# Mutating a nanobody against a bacterial anti-sigma factor antagonist

The target, a bacterial anti-sigma factor antagonist: MSSTVSVLQPSGILDSTKVESFRQQVEEALAAGADIVLVDLQDISFIDSSGLGALVVVLKKVRAVDRRMYICSVNDQVRMLFELTSMDQVFSVLADRAEFEAKVLNAAE

The starting nanobody, numbered sequentially along its chain: AVQLQASGGGFVQPGGSLRLSCAASGFTISNYNIGWFRQAPGKEREFVSAINGRDGSTYYADSVKGRFTISRDNSKNTVYLQMNSLRAEDTATYYCARYWLIRTPNGDYFIAANVWGQGTQVTVSS

All structures and binding effects described here are predicted by computation, and none is measured.

## Design 1: Asn52 to Asp and Arg54 to Ser

In the binder's CDR2, Asn52 grazes target Ser2, while Arg54 rests on Ser2, forms a salt bridge with target Asp35 and lies near target Arg67. What these mutations do to predicted binding is leave it about as it is, so the start remains the running best.

Asp52 contacts target Met1 and hydrogen-bonds to the Ser2 backbone. Ser54 gives up both an attraction and a repulsion, which may cancel.

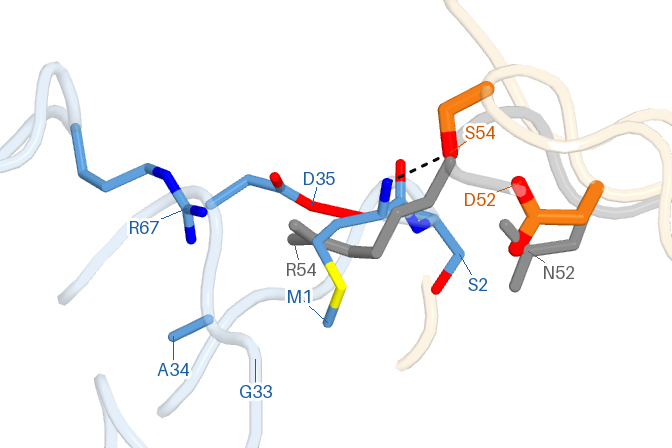
Asn52 to Asp and Arg54 to Ser near target Met1, Ser2, Asp35 and Arg67, with old side chains gray, new ones orange and target residues blue. In every panel, a dashed line is a polar contact in that particular model; only those that persist from model to model count as bonds in the text.

## Design 2: Asn52 to Glu and Ile111 to Lys

Binder Asn52 only brushes target Ser2, and Ile111, in CDR3, has no stable contact. Predicted binding after the two mutations is improved, and this becomes the running best.

Neither new side chain engages the target consistently. Binder Tyr32 now meets target Glu109, but it also does so in design 1, so the contacts leave the gain unexplained.

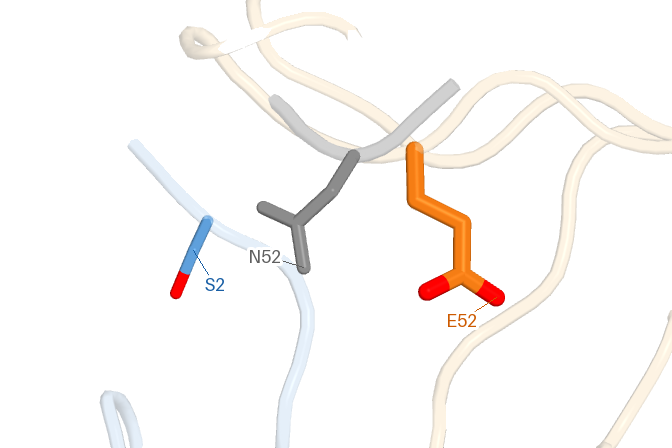
Asn52 to Glu beside target Ser2.

## Design 3: Arg54 to Asn and Lys111 to Ile

In the running best, Arg54 lies against target Met1, and Lys111 has no regular partner. According to the prediction, this variant binds far worse.

No reliable pose emerges. Undoing Lys111 may surrender the earlier gain, but its effect cannot be separated from that of losing Arg54.

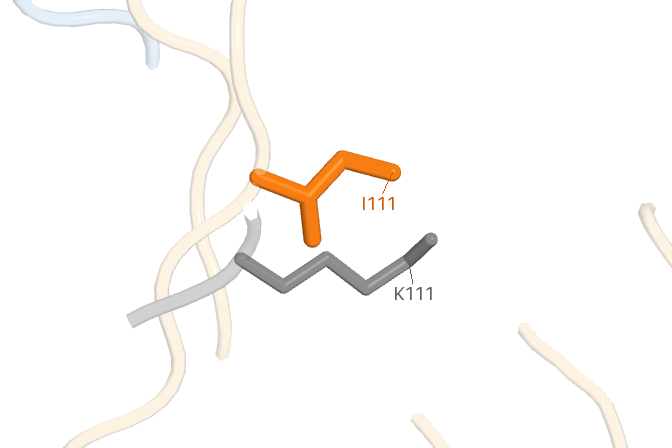
Lys111 to Ile, laid onto the earlier pose, with no target residue close enough to draw.

## Design 4: Gly26 to Phe and Ile102 to Thr

Gly26, in CDR1, skims target Ala108 and Glu109, and Ile102, in CDR3, packs against target Val5. With both mutated, predicted affinity falls sharply.

The binder cannot be placed with confidence. A bulky ring replacing flexible glycine could be responsible, as could a polar group beside valine.

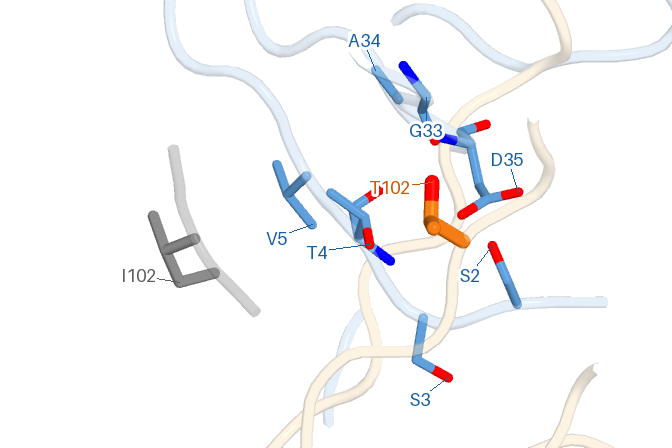
Ile102 to Thr, laid onto the earlier pose, near target Ser3, Thr4 and Val5.

## Design 5: Arg103 to Ala

Arg103, in CDR3, makes backbone-to-backbone hydrogen bonds with target Val5 and Val7, pairing with that strand, and touches target Ser6 and Ala32. What alanine does to predicted binding is weaken it.

The backbone bonds and Ser6 contact survive, but the methyl group does not reach Ala32 in the target's helix. The long side chain probably adds support to the strand pairing.

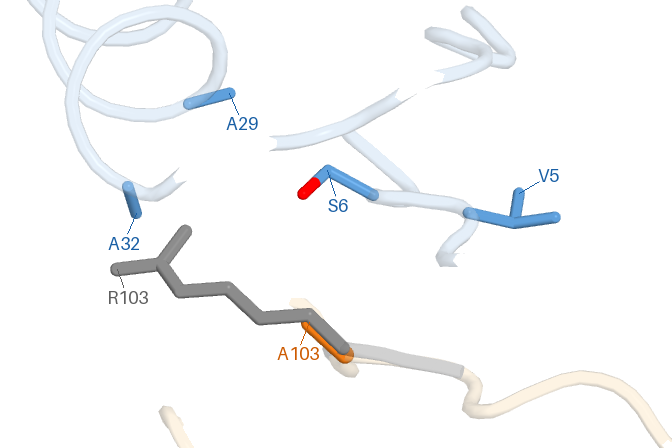
Arg103 to Ala with target Val5, Ser6, Ala29 and Ala32.

## Design 6: Arg103 to Asn

The same arginine, lying across target Ser6 and Ala32, becomes a short amide. Computed binding after this mutation is greatly reduced.

Asn103 keeps the backbone bonds but loses both packing contacts, and binder Arg98 loses its hydrogen bond to the target Ala107 backbone. A short polar group seems to fit this surface even less well than alanine.

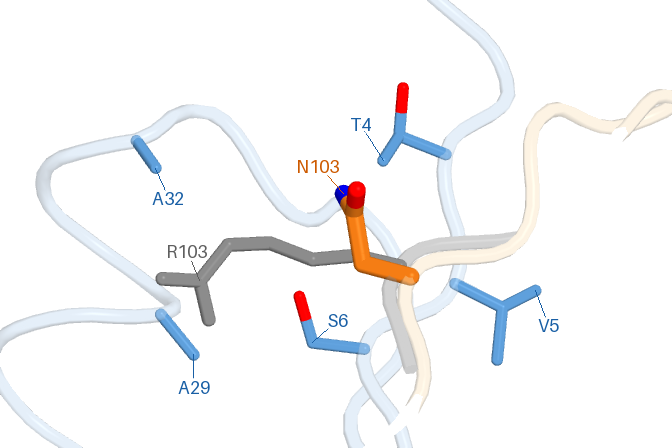
Arg103 to Asn with target Val5, Ser6 and Ala32.

## Design 7: Arg54 to Asp and Arg103 to Thr

Binder Arg54 touches target Met1, and Arg103 runs along the target's strand. The prediction has this variant binding far worse than the running best.

Its pose is uncertain. Shortening residue 103 is a plausible cause given designs 5 and 6, though the charge reversal at 54 may contribute.

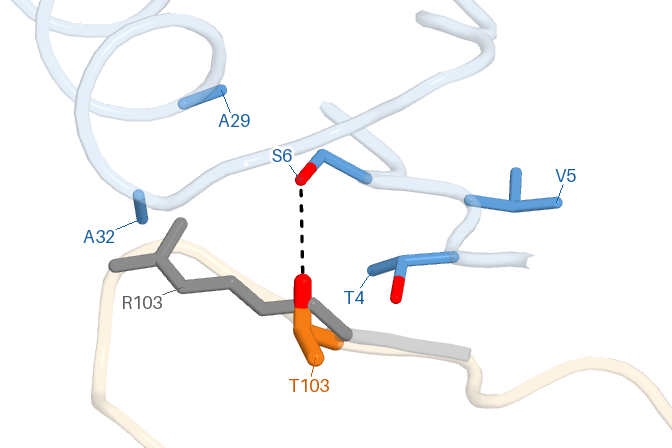
Arg103 to Thr with target Val5, Ser6 and Ala32.

## Design 8: Asn33 to Tyr and Arg54 to Leu

Asn33, in CDR1, hydrogen-bonds to the backbone of target Ser3, while Arg54 leans on target Met1. Once both are replaced, expected affinity drops steeply.

There is no dependable pose to inspect. Tyrosine may be too large to reproduce asparagine's bond, but neither mutation is tested alone.

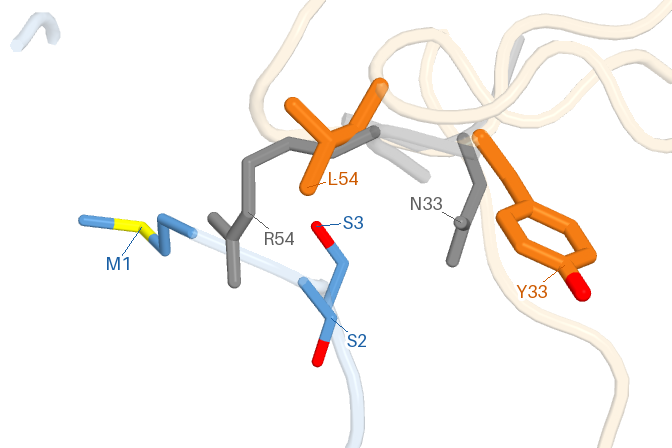
Asn33 to Tyr and Arg54 to Leu, laid onto the earlier pose, near target Met1, Ser2 and Ser3.

## Design 9: Asn31 to Ser and Arg103 to Lys

Asn31, in CDR1, hydrogen-bonds to target Glu109, and Arg103 covers target Ser6 and Ala32. The effect of the pair is to weaken modelled binding.

Ser31 bonds through its backbone to target Ser3 instead, and Lys103 retains only the strand pairing. Positive charge alone may not substitute for arginine, although the lost Glu109 bond could also matter.

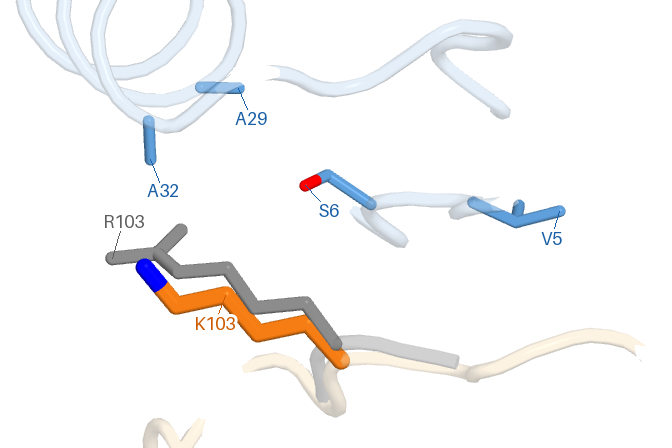
Arg103 to Lys with target Val5, Ser6 and Ala32.

## Design 10: Ile102 to Leu

Binder Ile102, seated on target Val5, is exchanged for its isomer. Predicted binding after the exchange is reduced.

Leu102 touches target Val5 and Val7, and binder Glu52 gains a hydrogen bond to target Ser2, while binder Asn114 loses one to target Asn106. Different branching may nudge the loop, but the contacts offer no clear explanation.

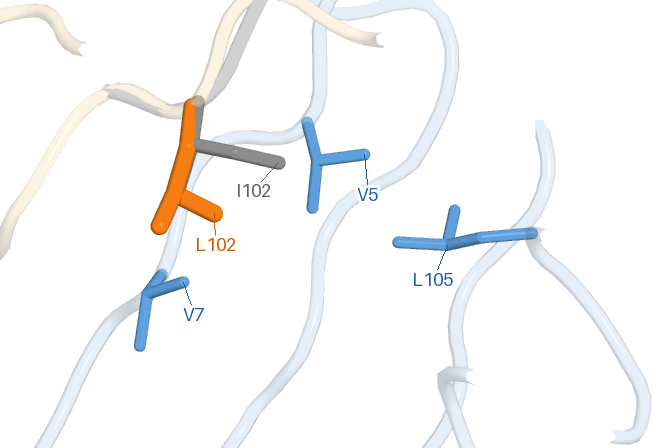
Ile102 to Leu among target Val5, Val7 and Leu105.

## Design 11: Ala113 to Arg

Ala113, in CDR3, makes no lasting contact with the target. According to the prediction, the arginine variant binds better, and it replaces design 2 as the running best.

Arg113 hydrogen-bonds to target Ser3 and forms a salt bridge with target Glu109, probably helping by holding both ends of the target chain. The pose shifts: binder Val2, Phe27 and Thr28 lose contacts with the target's C-terminus, binder Asn31 pairs with the backbone of target Met1 and Ser2, and binder Thr104 meets target Val7.

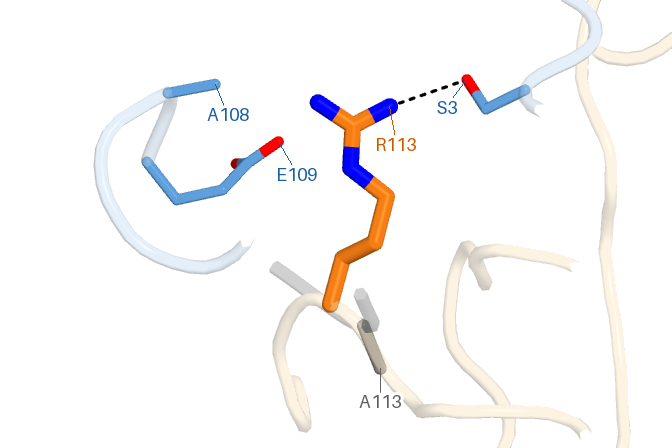
Ala113 to Arg, with the old binder laid onto the new pose, near target Ser3, Ala108 and Glu109.

## Design 12: Lys111 to Asp

In the shifted pose, binder Lys111 lies against Glu101 and Leu105 of a target helix, forming a salt bridge with Glu101. With its charge reversed, computed affinity falls a long way.

Asp111 merely grazes Leu105, and other contacts go, including binder Tyr109's hydrogen bond to Glu101. Repulsion between the two carboxylates is the likely reason.

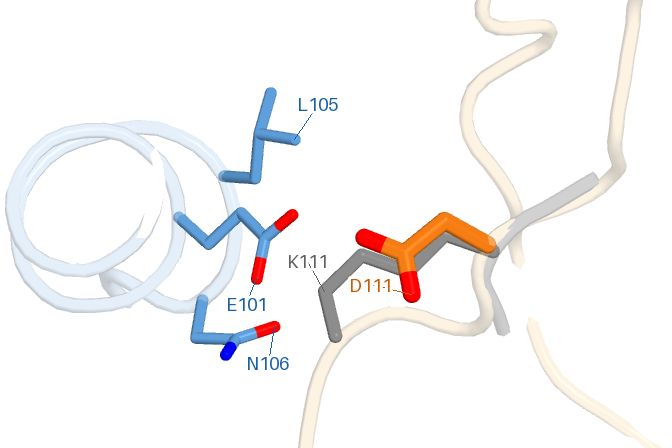
Lys111 to Asp facing target Glu101, Leu105 and Asn106.

## Design 13: Ile102 to Trp and Thr104 to Ile

Binder Ile102 now contacts target Val5 and Leu105, and Thr104 contacts target Val7. What these larger side chains do to predicted binding is weaken it.

Trp102 additionally reaches target Val7, Phe100 and Glu101, and Ile104 stays on Val7. However, binder Trp100 and Tyr109 lose their hydrogen bonds to the helix, and binder Pro105 leaves Val7. The added bulk may displace its neighbours.

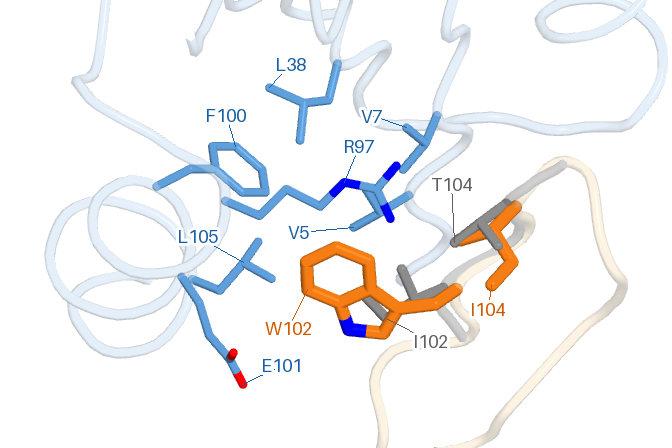
Ile102 to Trp and Thr104 to Ile among target Val5, Val7, Phe100, Glu101 and Leu105.

## Design 14: Ile102 to Gln

Here only Ile102, against target Val5 and Leu105, is mutated. Modelled binding afterwards is much reduced.

No convincing pose is found. A polar amide probably pays to shed water beside two hydrocarbon side chains that cannot hydrogen-bond with it.

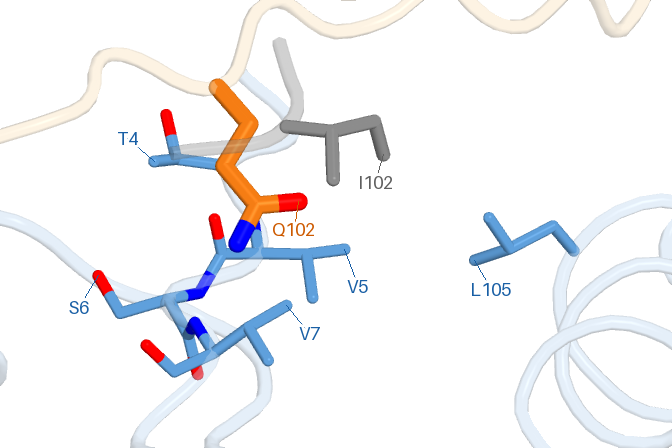
Ile102 to Gln, laid onto the earlier pose, near target Val5, Val7 and Leu105.

## Design 15: Leu101 to Trp and Ile102 to Arg

Binder Leu101 pairs backbone to backbone with target Ser3 and Val5, while Ile102 touches target Val5 and Leu105. This variant is predicted to bind far worse than the running best.

Its placement is unresolved. Charge on the nonpolar patch is a likely cost, and tryptophan may also disturb the pairing.

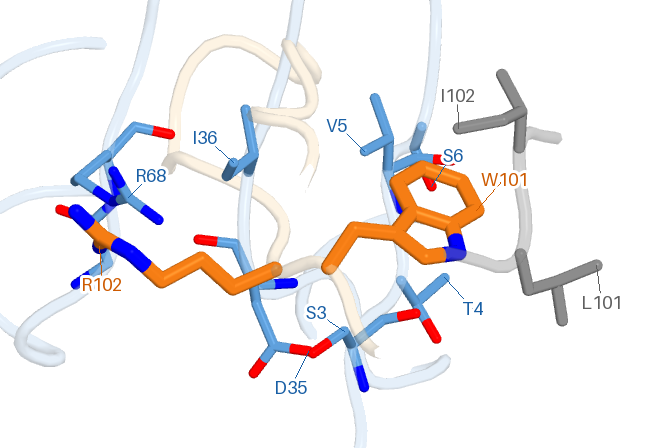
Leu101 to Trp and Ile102 to Arg, laid onto the earlier pose, near target Ser3, Val5 and Ile36.

## Design 16: Tyr109 to Trp

Tyr109, in CDR3, hydrogen-bonds to target Glu101. With tryptophan there, expected affinity holds roughly steady, and design 11 remains the running best.

Trp109 rests against Glu101, while binder Lys111 stops packing there. The new contact may offset the losses, or the hydrogen bond may matter little.

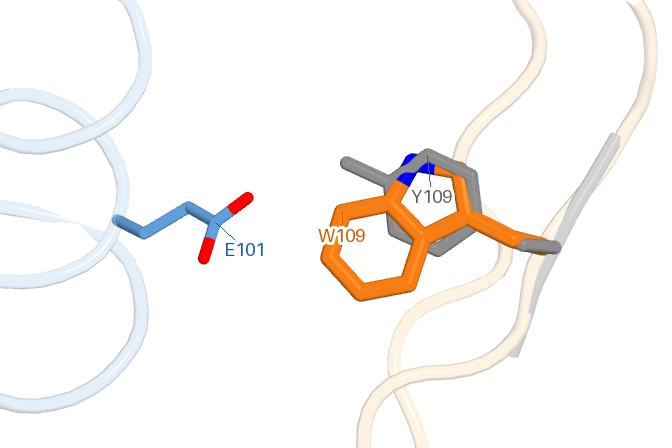
Tyr109 to Trp beside target Glu101.

## Design 17: Tyr99 to Thr and Ile102 to Met

In CDR3, Tyr99 lightly touches target Ser3, and Ile102 sits against target Val5 and Leu105. What the two mutations do to predicted binding is strengthen it, making this the running best.

Both positions keep their partners. Binder Arg113 and Asn114 gain packing against target Glu109 and Asn106 respectively, while a few contacts lapse, including binder Tyr109's hydrogen bond. Flexible, nonpolar methionine may let the loop settle, but Thr99 could equally be responsible.

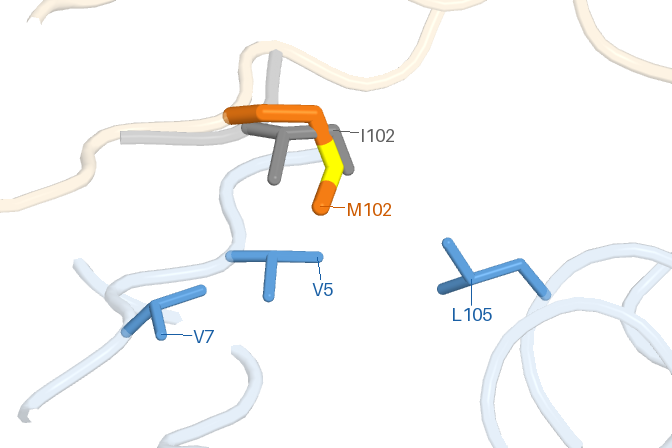
Ile102 to Met among target Val5, Val7 and Leu105.

## The final design and what the target wants

Design 17 is the best overall and is predicted, with a confident interface, to bind far better than the start. It carries Asn52 to Glu, Tyr99 to Thr, Ile102 to Met, Ile111 to Lys and Ala113 to Arg.

Its sequence: AVQLQASGGGFVQPGGSLRLSCAASGFTISNYNIGWFRQAPGKEREFVSAIEGRDGSTYYADSVKGRFTISRDNSKNTVYLQMNSLRAEDTATYYCARTWLMRTPNGDYFKARNVWGQGTQVTVSS

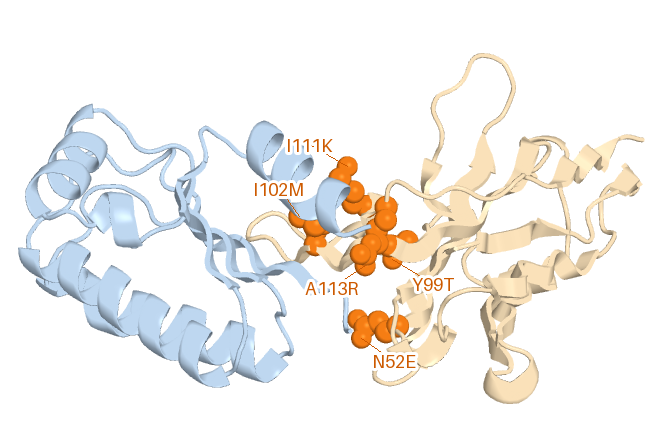
The final complex, with the target pale blue, the binder pale orange and side chains that differ from the start as orange spheres.

The predictions favor an interface carried by CDR3. The backbones of binder residues 101 and 103 pair with target Ser3, Val5 and Val7, while binder Trp100, never mutated here, covers target Val5, Ile36 and Leu105. Arginine is preferred at binder position 103. Position 102 suits a nonpolar side chain of the proper shape: isoleucine, or methionine alongside Thr99. Long, positive side chains at binder positions 111 and 113 complement target Glu101 and Glu109.

The predictions disfavor an acid at binder position 111, a shorter side chain at 103 and polarity at 102. Hydrophobicity alone is not enough at 102, since the leucine and tryptophan designs both touch more target residues from that position yet are expected to bind less well.